The target is a cupin type-2 domain-containing protein from Paenibacillus.

Target sequence: MDIQHFSAGPHPHPYPNSPFTKKILFQEPGRVVFVLTFDPGQQLPVHKHPGACLYATLLEGAGTVYADGQGVEIAHGQAIRVSGEEEFSYRSREHSKSVLYVTLIQS

Starting nanobody, numbered sequentially along the chain: QVQLVESGGGLVQVGGSLRLSCVVSGSTFSFYDMGWYRQAPGKRREMVADIEALGSPIYAGSVKGRFTISRDNAKKTSYLQMNNVKPEDTGVYYCRLETRNDYWGQGTQVTVSS

In silico complex, binder last:
């Protein structure tokens, strides 16, 4: 068993002024588990994960997930799955921080 | 001992180009994500670009279309190609090997002159 801890509380991001921060929890060939933390209104820019699949759970806050330009609002406790062939981005709501727990798995 | 060494910084004229390199030693490389960050005088460190092992590159909005991040797994090297540079690109540029331990280089200065 391997336990990783991260802080998602009011403590400032380790890299302030970044559009988001990323903390790696687990990493192996073909899979990675990490946490993205967003200040209100911050965005994860659009990108893809060809040959992989993205699974994410919003642990805190609310925002909009975009898959191939189609936006869907998500909130605390909701989960998403995005194909690696889809363009993916996320924007935290203007008055909400977000903590997004992400797993990427190569198919 | 994991080490990250940036190089390629220096003085560059507005509108010019510069290529930064980050060589990683003492670690595996190919399945880790790599990042480039910068810190201007009196400001805090900010993300410039990130290249995921499993994904396409990610750019800060201020550099998208001007900067290109890439990697060469055989050389354990990440690159940041800086084109059409602006005065606001001045700062110390750091590379990051994104592991659970989170390794950083010591930085390389980029100064954009008019």
């Amino acid at each position: 068993m391997d336990i990783q801890h991260f802080s998602a509380g009011p403590h400032p991001h380790p890299y302030p002024n970044s559009p988001f921060t990323k903390k790696i929890l687990f990493q192996e060939p073909g899979r990675v588990v990490f946490v993205l933390t967003f200040d209100p209104g911050q965005q994860l820019p659009v990108h893809k994960h060809p040959g992989a699949c993205l699974y994410a759970t919003l642990l805190e806050g609310a925002g909009t997930v975009y898959a191939d330009g189609q936006g869907v609002e998500i909130a605390h406790g909701q989960a998403i799955r995005v194909s690696g062939e889809e363009e993916f981005s996320y924007r935290s709501r203007e008055h909400s921080k977000s903590v997004l727990y992400v797993t990427l798995i190569q198919s | 001992q994991v080490q990250l060494v940036e190089s390629g910084g220096g003085l560059v004229q507005v509108g010019g180009s510069l290529r930064l390199s980050c060589v990683v030693s003492g670690s595996t490389f190919s399945f880790y994500d790599m990042g480039w960050y910068r810190q201007a005088p009196g400001k805090r460190r900010e993300m410039v670009a990130d290249i995921e092992a499993l994904g396409s590159p990610i750019y800060a909005g201020s550099v998208k279309g001007r900067f290109t991040i890439s990697r060469d797994n055989a050389k354990k090297t990440s690159y940041l190609q800086m084109n059409n540079v602006k005065p606001e690109d001045t700062g110390v540029y750091y590379c990051r090997l994104e592991t659970r331990n989170d390794y950083w280089g010591q930085g390389t200065q980029v100064t954009v002159s008019s």

All structures and binding effects here are computed, not measured.

What happens if the binder's CDR3 takes E98W and D102W? Predicted binding is greatly reduced, and no reliable complex emerges. E98 forms a salt bridge with target K22 that tryptophan cannot make, while D102 has no lasting contact. Either mutation could be responsible.

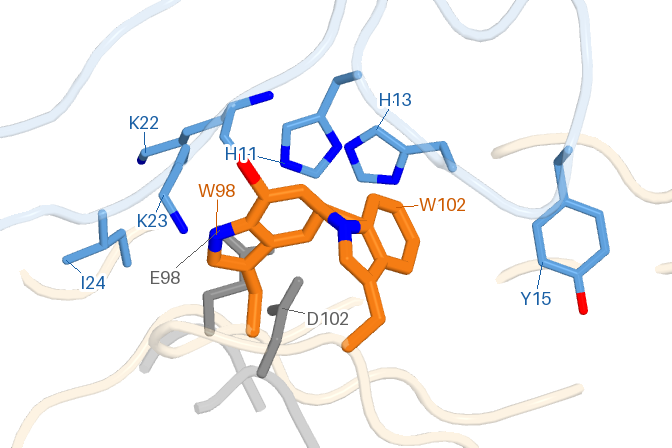
E98W and D102W near target Y15, K22 and K23, with old side chains gray, new ones orange and target residues blue. Throughout, dashed lines are the polar contacts of just the one model drawn; only those that persist from model to model count as bonds in the text.

How does D33N in CDR1 fare? It scores far below the starting design, with no dependable binding position. D33 also pairs with target K22. Asparagine keeps roughly the same shape, so the negative charge is probably what matters.

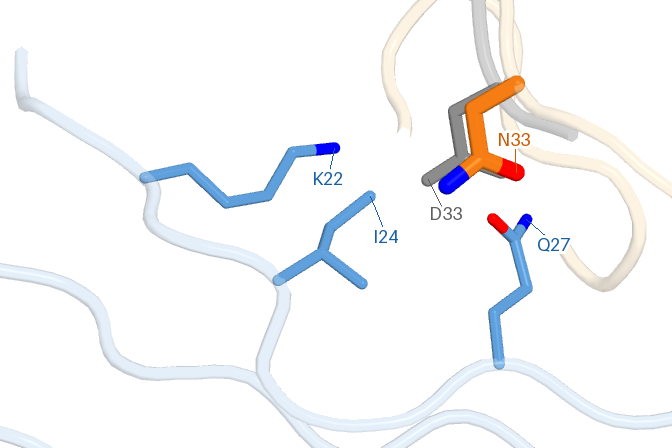
D33N with target K22, I24 and Q27.

What about Y32D in CDR1 with D50K in CDR2? The pair is computed to be strongly unfavorable, leaving the docking uncertain. Y32 rests against target Q27, and D50 forms a salt bridge with target K22. Facing that lysine with another should be repulsive, though Y32D may contribute too.

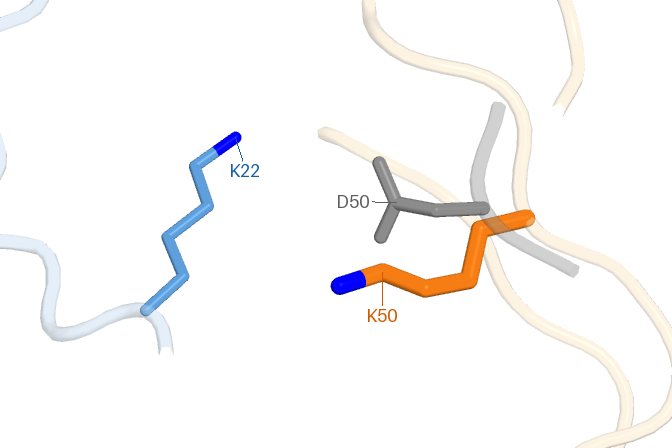
D50K with target K22.

What does L54I do in CDR2? This design is a much poorer predicted binder and cannot be placed reliably. L54 nestles against target G30, L104 and Q106. Isoleucine is just as hydrophobic but branches nearer the backbone, which suggests that shape matters here.

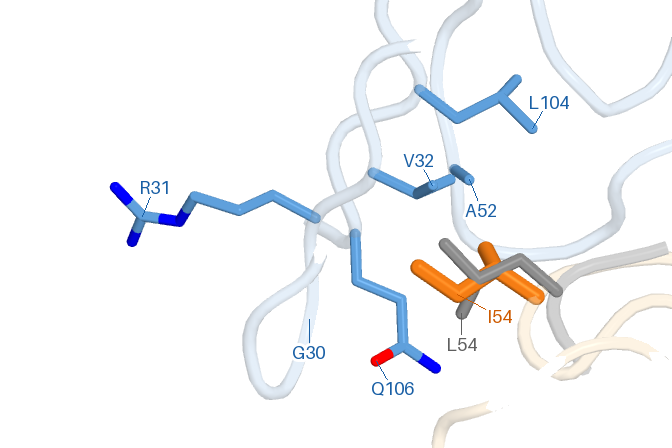
L54I with target G30, L104 and Q106.

And D102Y, alone in CDR3? It is predicted to destabilize the complex severely, with no trustworthy arrangement found. D102 has no steady partner on the target, so contacts do not explain this. Both designs with an aromatic ring here fare badly, perhaps through crowding or an altered loop.

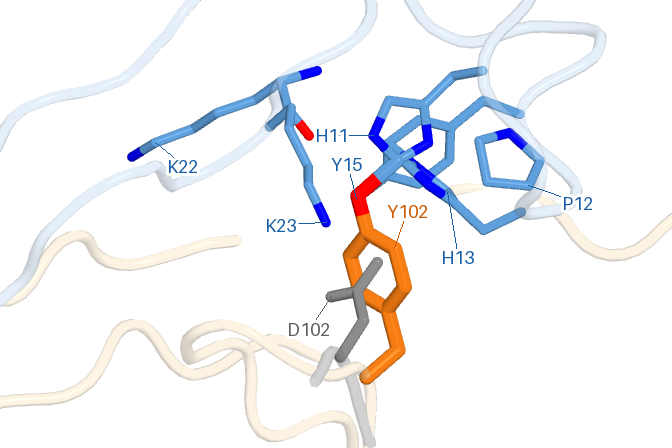
D102Y near target H13, Y15 and K23.

What comes of combining Y32E with S56E in CDR2? Predicted binding is improved, making this the best design so far. E32 still lies against target Q27. E56 keeps the main-chain hydrogen bond with target K48, trading serine's side-chain bond for packing against K48 and P50. Binder E98 also gains a backbone hydrogen bond to Q27. The longer side chain at 56 may help, but both mutations go forward without separate credit.

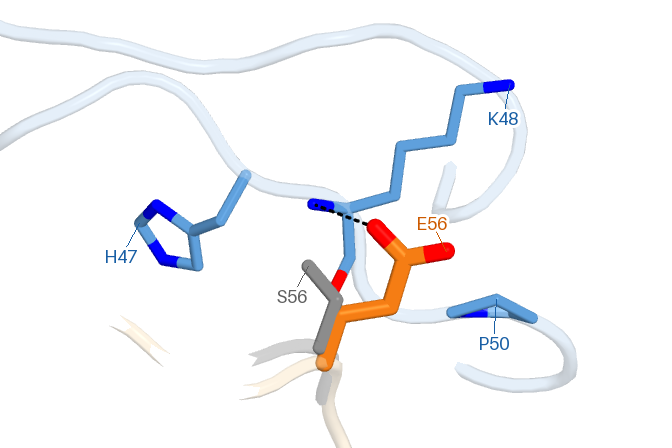
S56E with target H47, K48 and P50.

What follows from R100Q in CDR3? Predicted binding is essentially unchanged, so arginine stays. R100 forms a salt bridge with target D2 and lies against Q4, I24 and L25. Glutamine loses the D2 and I24 contacts but makes hydrogen bonds involving target K23 and the L25 backbone, which may compensate.

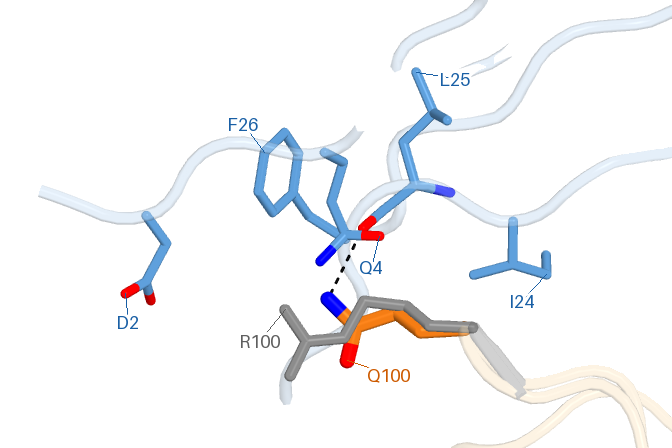
R100Q with target D2, Q4, I24 and L25.

How do E52M in CDR2 and N101D in CDR3 fare together? They score above the best design so far, and both are kept. E52 has a salt bridge with target K22 and a hydrogen bond to H49; methionine instead settles against target H47 and H49. Position 101 has no lasting contact either way. A flexible nonpolar chain may suit the histidine rings, with other binder acids still serving K22, but N101D could also matter.

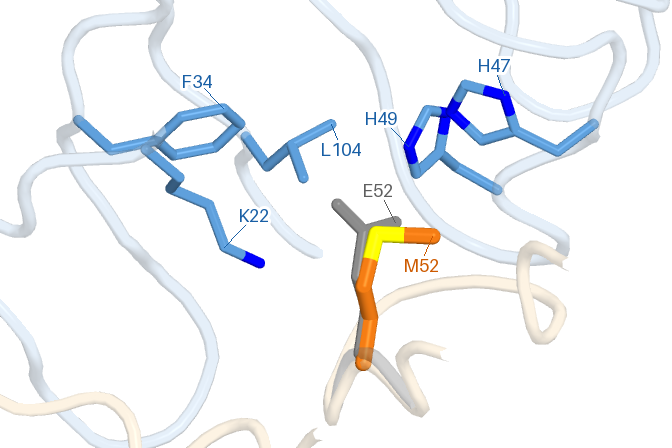
E52M with target K22, H47 and H49.

What does F31Y change in CDR1? It scores about level with the best design so far and is not adopted. Both rings lie along target Q27, E28 and P29. The tyrosine design also shows a backbone hydrogen bond to Q27, without evident benefit, so the shared ring seems to do the work.

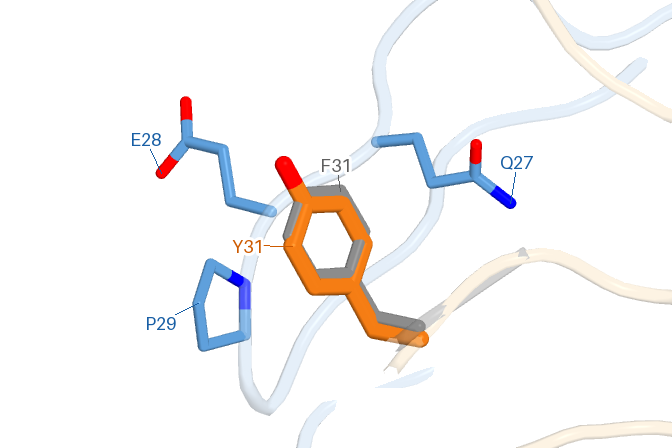
F31Y with target Q27, E28 and P29.

Now, what of G55S in CDR2 with R96M in CDR3? Predicted binding is sharply reduced. Methionine cannot replace R96's hydrogen bond to the backbone of target K22, and serine, like glycine, only grazes target K48 and H49. Binder M52 exchanges its H47 contact for K22, while binder F31 loses E28 and binder E98 loses its bond to Q27. The missing arginine or a less flexible CDR2 could underlie this.

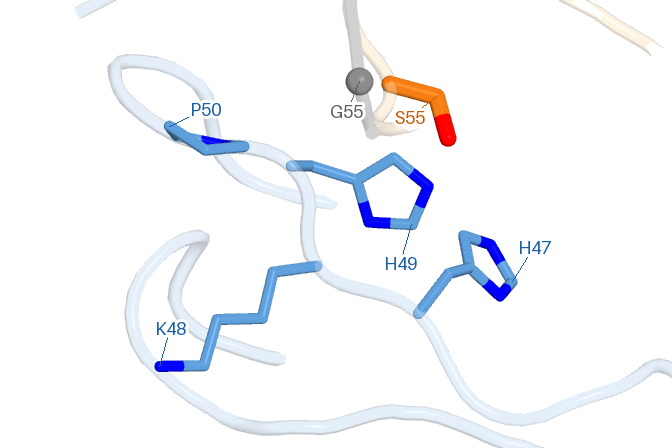
G55S with target H47, K48 and H49.

Where does E32I with T99I in CDR3 lead? The design is neither a better nor a poorer predicted binder, and is set aside. Position 32 now only brushes target Q27, while position 99 goes from brushing it to resting against it. Binder R100 loses its packing with target I24 and L25. Gains and losses may simply cancel.

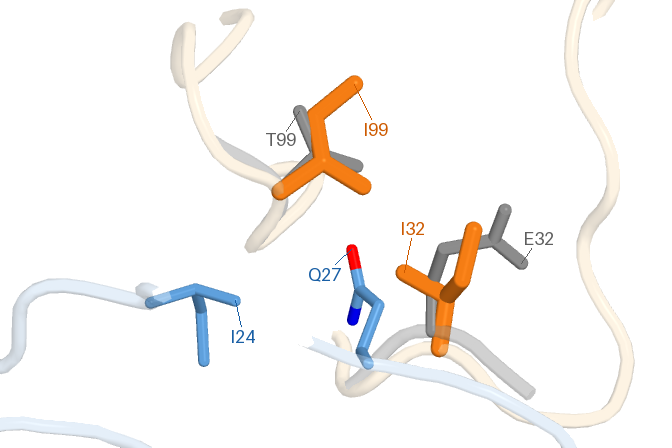
T99I and E32I with target I24 and Q27.

What is the effect of F31L with M52I? It is computed to be highly unfavorable. Leucine loses the ring's hold on target Q27, E28 and P29. I52 keeps target H49 but exchanges H47 for F20, F34 and L44. Contacts shift elsewhere too: binder D33 gains a hydrogen bond to Q27, while binder E32 and E98 lose their contacts with it. The binder appears to reseat itself, and neither mutation can be singled out.

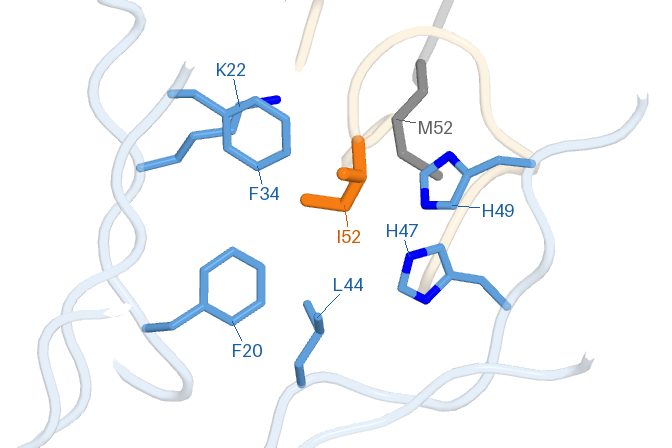
M52I with target F20, F34, L44, H47 and H49, the old binder overlaid on the new pose.

How does I58L play out in CDR2? The design scores below the best so far. Both side chains lie against target P45 and H47, and binder R44 even gains a contact with target N17. The contacts offer no clear explanation, though isoleucine's shape may fit better.

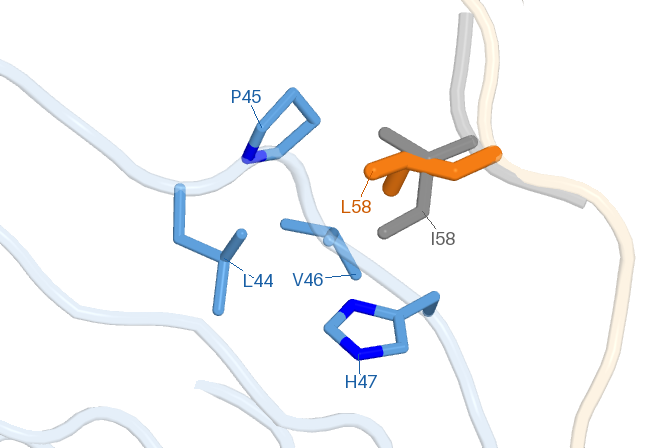
I58L with target P45 and H47.

And I58S at the same position? Predicted binding is reduced drastically, and the binder's placement becomes uncertain. Small, polar serine probably cannot cover target P45 and H47 as isoleucine does. Together with the leucine result, this suggests that nonpolar bulk matters most and exact shape second.

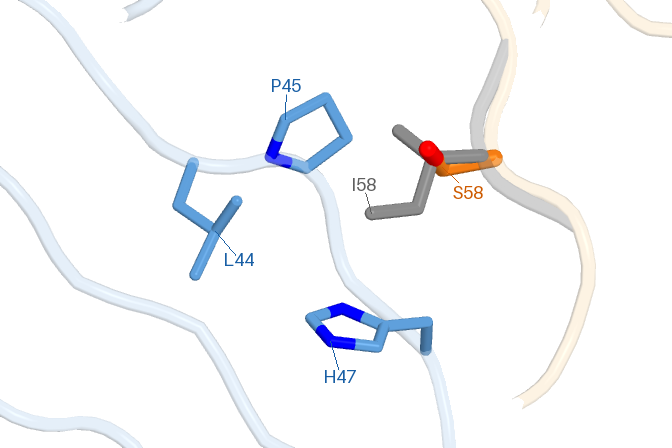
I58S with target L44, P45 and H47, the variant overlaid on the earlier design's pose.

What happens with L54P? It is predicted to destabilize the complex greatly, yielding no convincing model. L54 now contacts target G30, R31, L104 and Q106. Proline is shorter and constrains the backbone; like isoleucine, it presumably cannot reproduce leucine's reach.

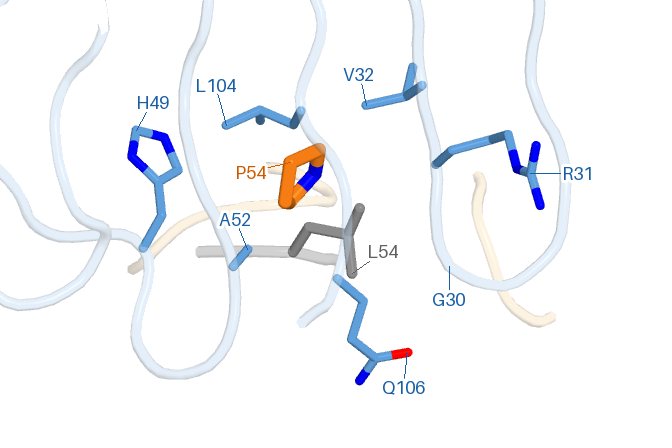
L54P with target G30, R31, L104 and Q106, the variant overlaid on the earlier design's pose.

What should we expect from E56D with T99H? The result is a far poorer predicted binder, with no dependable docking. E56 lies against target K48 and hydrogen-bonds to its backbone, while T99 only skims target I24 and Q27. Aspartate may be too short for that packing, or histidine may crowd CDR3.

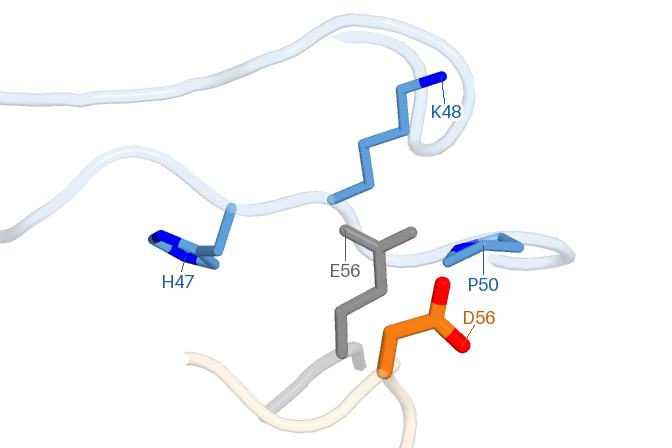
E56D with target H47, K48 and P50.

What does R100P do? It is computed to be favorable and becomes the best design so far. Proline gives up the salt bridge with target D2 and the packing with Q4 and L25, retaining the I24 contact and a backbone hydrogen bond to K23. As with glutamine, the salt bridge seems dispensable, and proline may additionally hold CDR3 in a suitable shape.

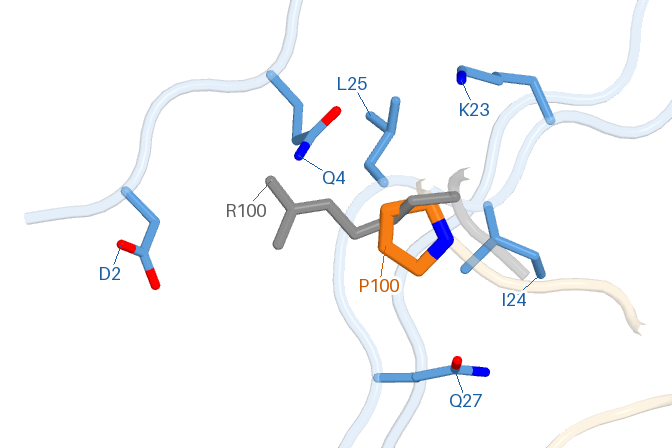
R100P with target D2, K23, I24 and L25.

The best design overall carries Y32E, E52M, S56E, R100P and N101D. It is a much better predicted binder than the start, although its modelled interface is only moderately certain.

Final sequence: QVQLVESGGGLVQVGGSLRLSCVVSGSTFSFEDMGWYRQAPGKRREMVADIMALGEPIYAGSVKGRFTISRDNAKKTSYLQMNNVKPEDTGVYYCRLETPDDYWGQGTQVTVSS

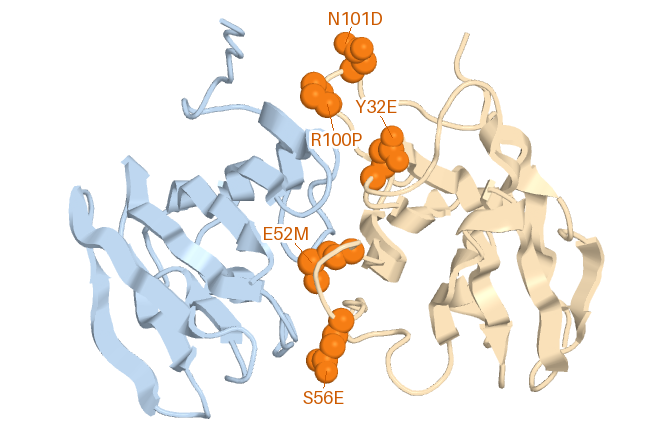
The whole final complex, with the target pale blue, the binder pale orange and the mutated side chains as orange spheres.

So what does this target want from a binder? The predictions favor acidic side chains around target K22, from binder D33, D50 and E98, with the clearest evidence for D33, and R96 bonding to that lysine's backbone. They favor closely fitted nonpolar residues nearby: leucine at binder 54 against target G30, R31, L104 and Q106, isoleucine at 58 against F20, P45 and H47, and an aromatic ring at 31 along Q27 to P29. Binder M52 against target H47 and H49 and binder E56 against K48 also belong to the favored design, though each arrived with another mutation. Proline suits binder position 100, beside target K23 and I24. The binder's framework residues Y37, R44 to M47 and W104 cover the target's Y15 to F20 loop, but their preferences are untested.

The predictions argue against neutralizing binder D33, reshaping L54 or I58, or putting an aromatic ring at 102. Less certainly, since these mutations come in pairs, they discourage placing a positive charge at 50, removing R96 or shortening E56.